A binder for this bacterial thioredoxin domain-containing protein has to cover a surface where aromatic rings and aliphatic side chains lie among acidic and basic groups, spread over helices and loops. The chemical problem is to shelter the nonpolar patches from water without stranding the charges beside them. All structures here are model-generated, and all binding effects are predicted from them rather than measured.

The target sequence is: MAFPVLDQFRFHHVLAETPGTALVMFTSEGCGSCGHWKRVLTEYQARHPDLAIFEVDAGHDLALAREFHVFHLPALFLFHNGQFHASVQSEAHLERLRAAIAHALAQPAQEAP

The starting design, an 80-residue minibinder, is: MYKKIIKEFKKVRRKFMAENYKYLEKIEEELKKKGKKFYLSPDFRGVSKKELKENIKLWLKYAKKHPEFYKKLKKILKKL

Computed backbone of the complex, before any changes:
């Protein structure tokens, strides 16, 4: 299953128009763990259908990857009600991801990169 | 030194992009016909004053026909 891909032109528009919580994953073709993460996120979304999930191709959208200071892939970011909320660090596991998202949402929004 | 100005510029730029993404896509298409690339920004960590000014001036060109954003960008540039 594929997630909608955002490029530098649609990124801010689509996220500003997305209510609730959105998770953005930066990936590339050369990312060894990205395939597993996509499988985990597919199953996660089936269990949490209110979570919007988007992908950014860091290999093609170098400007976005630079703006978000993406050093390693995948990189995960939460947006809430159209606004940047947090960088997310988690193992690629359903319960770990749920806990990381819940923890991030319980905190004040981080400053956008 | 420039952290506050960069934050303000990014906020204006992100709003401009969110509201005008189709227009900006069209600019890229026209640049591509001329063998040029659409340029978003430098790496702002350690950006020089000169590089920051040049990038804001570029966004002034993109916003030439969008008075609200043009005015905001000019005010930001004046702070440098």

The binder presents its first helix and a loop. On the helix, Arg13 and Arg14 form salt bridges with target Glu67, while Arg14, Met17 and Ala18 meet target His12. Binder Tyr21, Leu24, Glu25 and Glu28 gather around target Phe9, as does Phe38 from the loop, which continues toward target Ala63, Arg66 and His69.

Each candidate is an edit to the parent sequence, the best design so far. Below, residues belong to the binder unless marked as the target's.

## Candidate 1: Ala18→Ile

Ala18→Ile, in the helix, comes out about level in the prediction, so the parent sequence stays. Isoleucine keeps the contact with target His12 and reaches target Ala16, but loses alanine's backbone hydrogen bond to target His13. Tyr21 and Leu24 also leave target Phe9, so gains and losses may cancel.

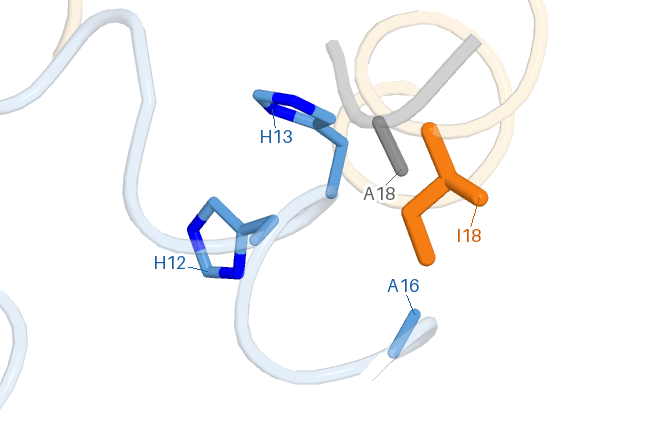
Ala18→Ile beside target His12, His13 and Ala16, with the old side chain gray, the new one orange and target residues blue. The close-ups each come from a single predicted structure, whose polar contacts are dashed; only those that persist from model to model count as bonds in the text.

## Candidate 2: Arg13→Ile

With Arg13→Ile, the design comes out behind in the prediction and is dropped. Arginine reaches from the helix to pair with target Glu67, whereas the short, uncharged isoleucine makes no lasting contact. The missing salt bridge is the likely cost.

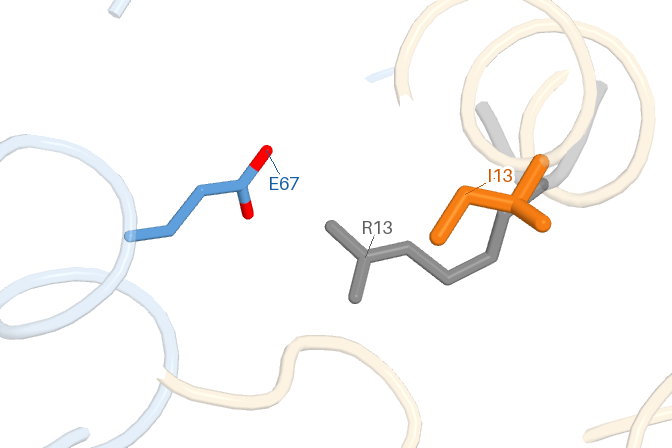
Arg13→Ile with target Glu67.

## Candidate 3: Phe38→Tyr

The loop edit Phe38→Tyr comes out roughly even in the prediction and is not adopted. The added hydroxyl finds no steady partner, and the ring no longer rests on target Phe9, suggesting that this contact is dispensable.

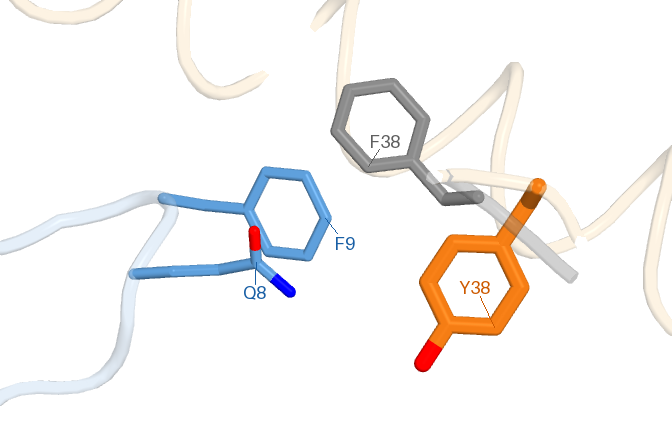
Phe38→Tyr with target Gln8 and Phe9.

## Candidate 4: Ser41→Glu

Ser41→Glu leaves the prediction about where it was, and serine is retained. Serine only grazes target Arg66, while glutamate lies against target Arg66 and Glu67 and makes a backbone hydrogen bond to the former. No salt bridge forms, however, and lost contacts at Met17, Leu40 and Asp43 may offset the gain.

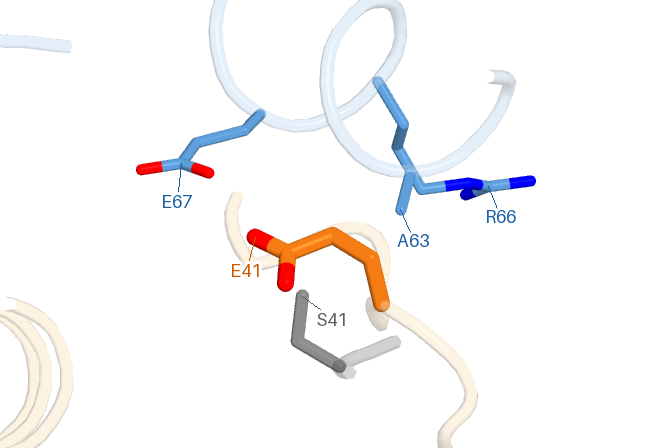
Ser41→Glu with target Ala63, Arg66 and Glu67.

## Candidate 5: Asp43→Asn

In the prediction, Asp43→Asn comes out behind, so aspartate stays in the loop. It sits against target Arg66, a contact the similarly sized asparagine fails to hold. Negative charge probably helps near this arginine, even without a defined salt bridge.

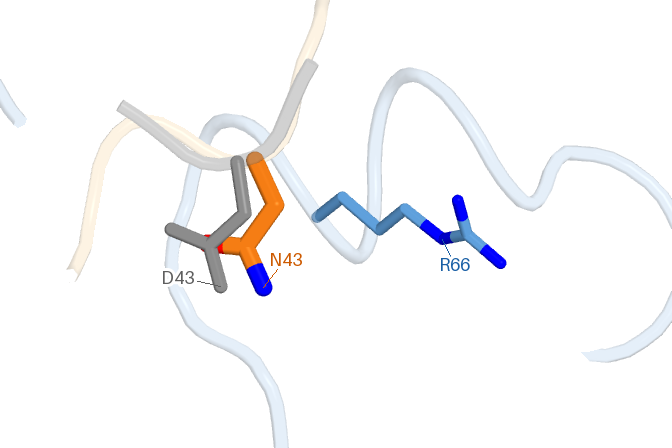
Asp43→Asn with target Arg66.

## Candidate 6: Glu25→Val

Glu25→Val comes out ahead in the prediction and becomes the parent sequence. On the helix, glutamate touches target Phe9 and pairs with target Arg10, but also lies near the like charge of target Asp7. Valine has no steady target contact, so relief of that repulsion may outweigh the lost salt bridge. Lys10 also gains hydrogen bonds to target His69 and the backbone of target Glu67.

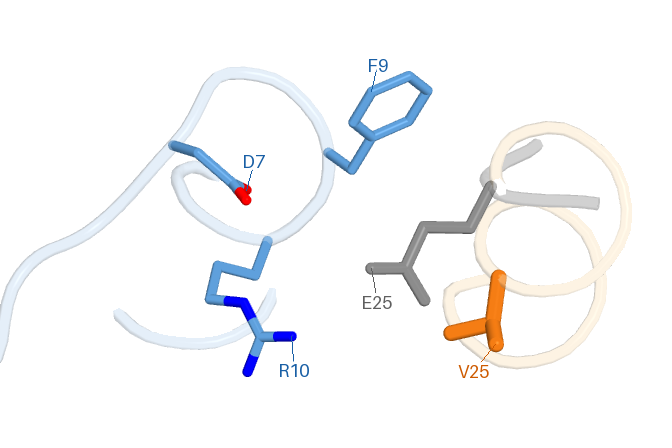
Glu25→Val with target Asp7, Phe9 and Arg10.

## Candidate 7: Glu28→Gln

One helical turn along, Glu28→Gln comes out behind in the prediction and is discarded. Glutamine keeps the contact with target Phe9 and removes another like charge near target Asp7, so local chemistry does not explain the result. The cost may lie elsewhere, as hydrogen bonds from Lys10 and the Phe38 backbone disappear.

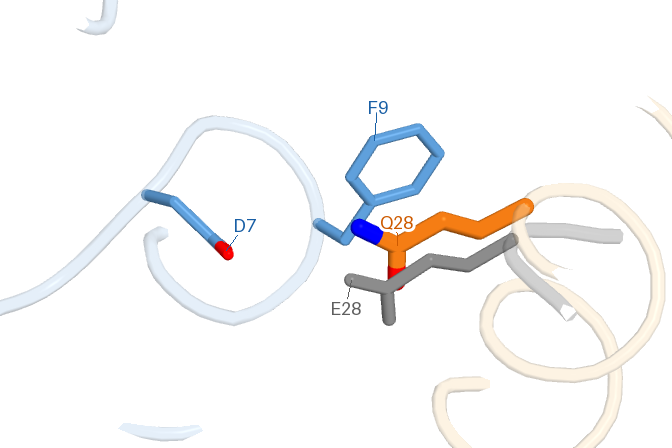
Glu28→Gln with target Asp7 and Phe9.

## Candidate 8: Arg14→Phe

Arg14→Phe puts the design far behind in the prediction, and arginine stays. It lies against target His12, forms a salt bridge with target Glu67 and donates a hydrogen bond to the backbone of target Pro113. A phenyl ring can supply neither polar interaction, although the variant's modelled placement is too uncertain for its contacts to be read.

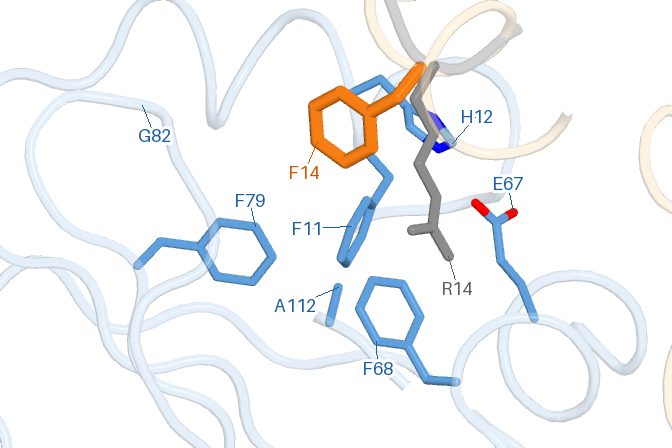
Arg14→Phe among target Phe11, His12, Glu67, Phe68, Phe79, Gly82 and Ala112.

## Candidate 9: Met17→Phe

The helix edit Met17→Phe comes out far behind in the prediction and is set aside. Both side chains touch target His12, and only Ser41's contact with target Ala63 is lost. So small a change hardly explains the drop, though a rigid ring may fit less well than flexible methionine.

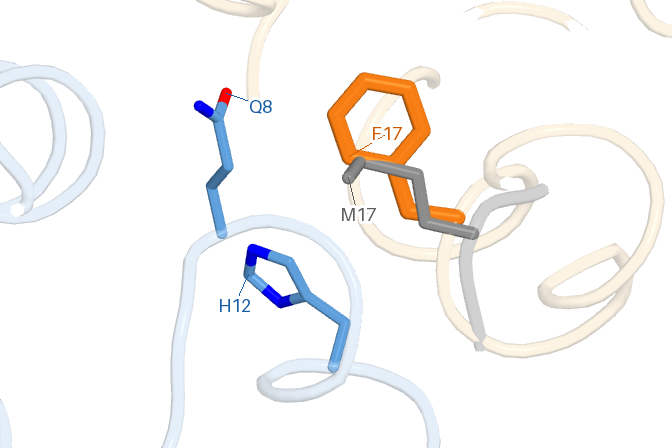
Met17→Phe with target Gln8 and His12.

## Candidate 10: Tyr39→Lys

With Tyr39→Lys, the candidate comes out behind in the prediction and goes no further. In the parent sequence, tyrosine covers target Leu62 and Ala63, a nonpolar patch that lysine does not engage. The backbone hydrogen bonds of Phe38 and Leu40 to target Gln8 also vanish, suggesting that the ring helps position the loop.

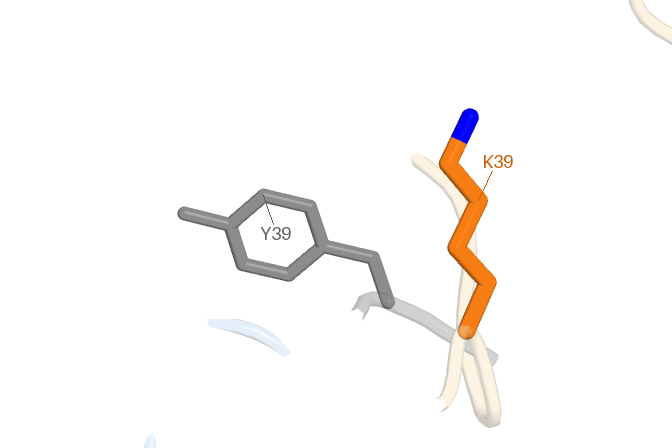
Tyr39→Lys, with the old binder laid onto the new pose and no target residue close enough to be drawn.

## Candidate 11: Arg14→Gln

Arg14→Gln comes out far behind in the prediction, leaving the parent sequence in place. Glutamine still touches target His12 but loses the links to target Glu67 and Pro113. Taken with the phenylalanine result, this suggests that the position needs arginine's reach and charge, which neither bulk nor polarity alone replaces.

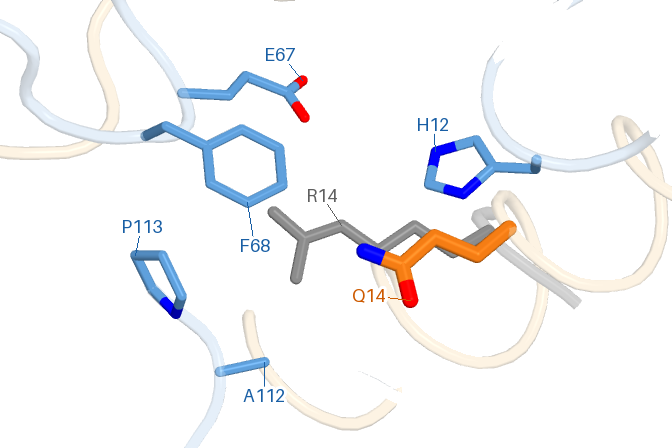
Arg14→Gln with target His12, Glu67, Phe68, Ala112 and Pro113.

## Candidate 12: Ala18→Ile

Repeated on the Val25 parent sequence, Ala18→Ile comes out far behind in the prediction and is not kept. Isoleucine again touches target His12 and Ala16, this time preserving the backbone hydrogen bond to target His13. However, Lys10 loses its hydrogen bonds and Arg14 packs less closely on target Glu67. The extra bulk may disturb an arrangement that the starting design lacks, which would explain why the same edit is neutral there.

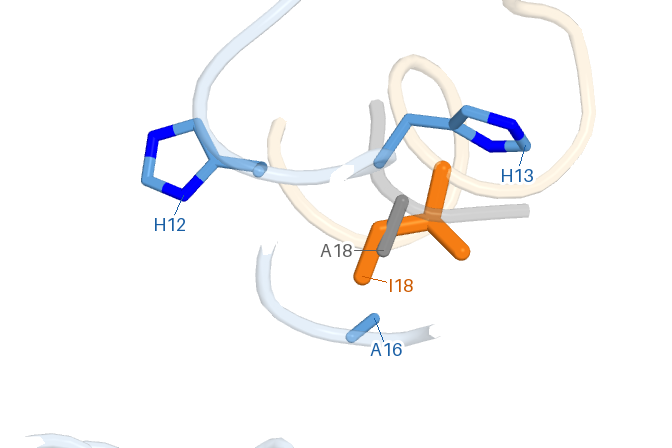
Ala18→Ile on the Val25 parent sequence, with target His12, His13 and Ala16.

## Candidate 13: Leu40→Met

Leu40→Met comes out far ahead in the prediction and is carried forward. Leucine lies against target Gln8 and Phe9, with a backbone hydrogen bond to the former, whereas methionine rests on target Ala63. Val25 and Phe38 now touch target Phe9, while Lys10 and Tyr21 lose hydrogen bonds. The unbranched, flexible side chain may let the loop settle into better nonpolar packing that outweighs those losses.

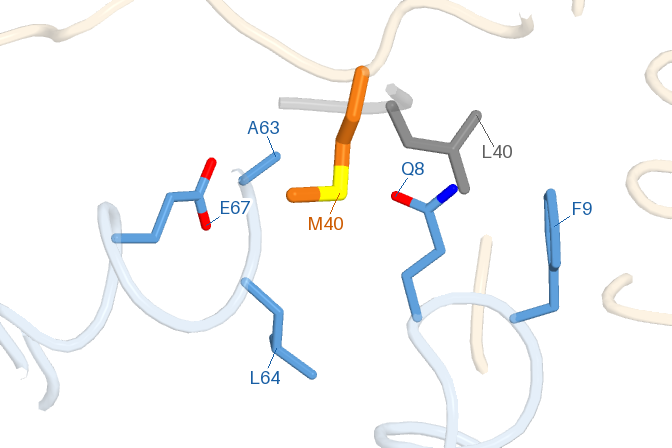
Leu40→Met with target Gln8, Phe9, Ala63, Leu64 and Glu67.

## Candidate 14: Val25→Phe

In the prediction, Val25→Phe comes out far behind, so valine remains. It now touches target Phe9, but the phenylalanine variant cannot be placed on the target reliably. A broad ring may crowd a spot that several binder residues already share.

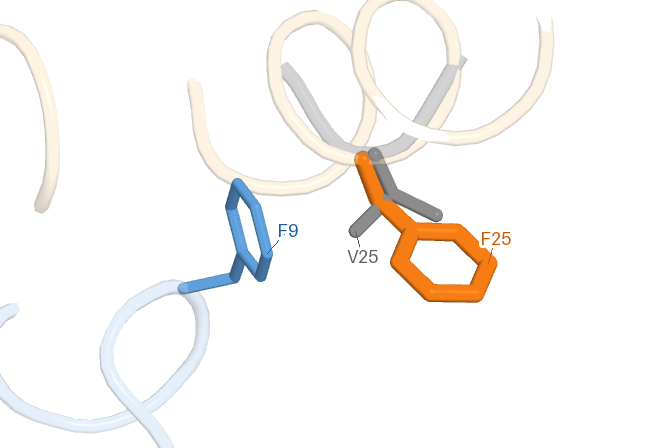
Val25→Phe with target Phe9.

## Candidate 15: Lys10→Tyr

Lys10→Tyr, early in the helix, comes out behind in the prediction and is dropped. Lysine here only brushes target Pro113, while tyrosine lies against target Glu67, and Arg45 loses its packing on target His69. Positive charge may suit the neighborhood of that glutamate better than a ring does.

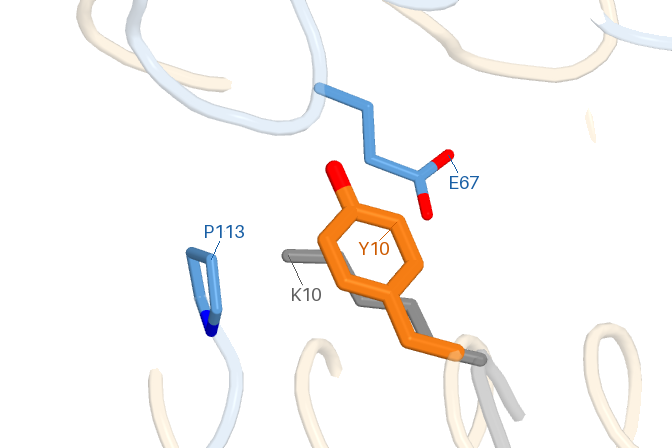
Lys10→Tyr with target Glu67 and Pro113.

## Candidate 16: Val25→Lys

With Val25→Lys, the design comes out ahead in the prediction, giving a new parent sequence. Lysine keeps valine's contact with target Phe9, and no other contact changes. Its slender chain may avoid the crowding suspected for phenylalanine while placing positive charge near target Asp7, where glutamate is presumably repelled. No salt bridge appears, so this remains an inference.

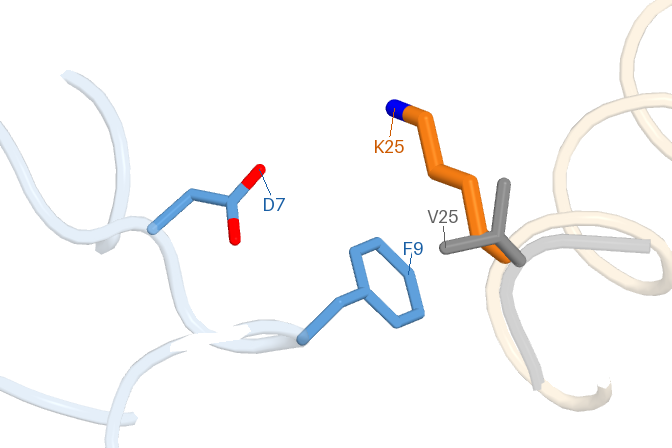
Val25→Lys with target Asp7 and Phe9.

## Candidate 17: Met17→Glu

Met17→Glu leaves the design far behind in the prediction, and methionine is retained. Glutamate still touches target His12, but Leu24 leaves target Phe9 and Met40 leaves target Ala63 and Glu67. Since phenylalanine also fares poorly, the position appears to want a side chain that is both nonpolar and flexible.

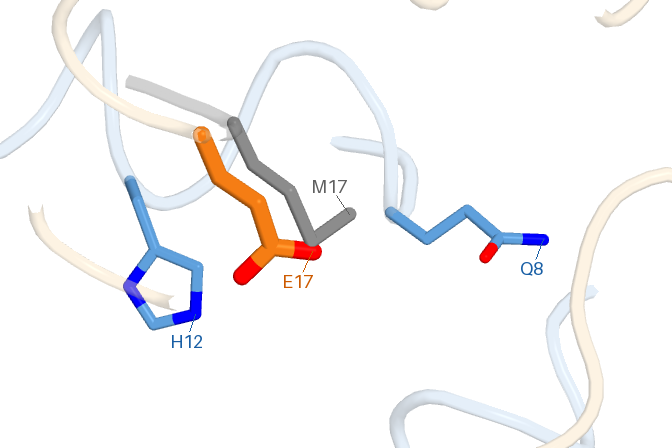
Met17→Glu with target Gln8 and His12.

## Candidate 18: Glu28→Phe

Glu28→Phe comes out far behind in the prediction and is not adopted. The ring touches target Phe9, as glutamate does, but Lys7 loses its salt bridge to target Glu111, Met40 leaves target Glu67, and Ser41 loses its backbone hydrogen bond to target Arg66. As with glutamine, the losses are distant, hinting that glutamate supports the overall binding geometry.

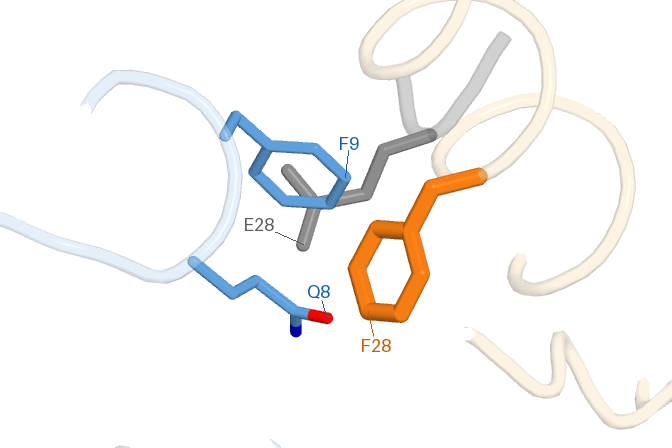
Glu28→Phe with target Gln8 and Phe9.

## The final design

The best design is candidate 16, which carries Glu25→Lys/Leu40→Met and comes out far ahead of the start in the prediction, with a confidently modelled interface.

Its sequence is: MYKKIIKEFKKVRRKFMAENYKYLKKIEEELKKKGKKFYMSPDFRGVSKKELKENIKLWLKYAKKHPEFYKKLKKILKKL

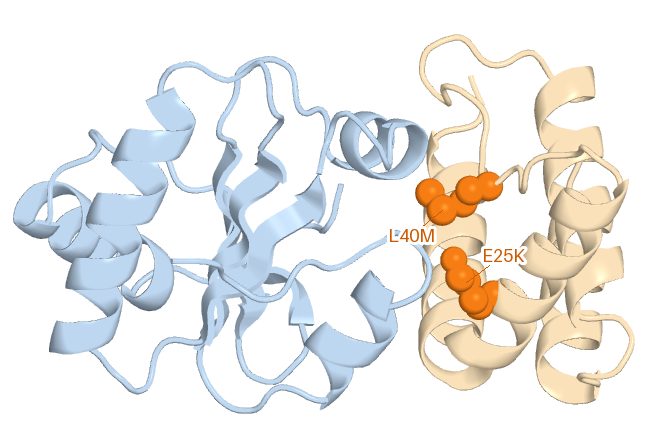
The final complex, with the target pale blue, the binder pale orange and side chains that differ from the start as orange spheres.

The predictions favor long, basic side chains facing target Glu67: Arg13 and especially Arg14, which also reaches the backbone of target Pro113. Nearby, they prefer lysine to tyrosine at position 10. Against target His12, they favor flexible, nonpolar Met17 and small Ala18. Target Phe9 is surrounded by Tyr21, Leu24, Lys25, Glu28 and Phe38, with lysine the best residue tried at 25 and glutamate at 28. In the loop, the preference is for Met40, which finally lies across target Ala63, Leu64 and Glu67, for tyrosine over lysine at 39, and for acidic Asp43 beside target Arg66.

The predictions disfavor removing the charge at binder positions 13, 14, 28 or 43, placing an acid at 17 or 25, and introducing aromatic rings at 10, 14, 17, 25 or 28 along the helix.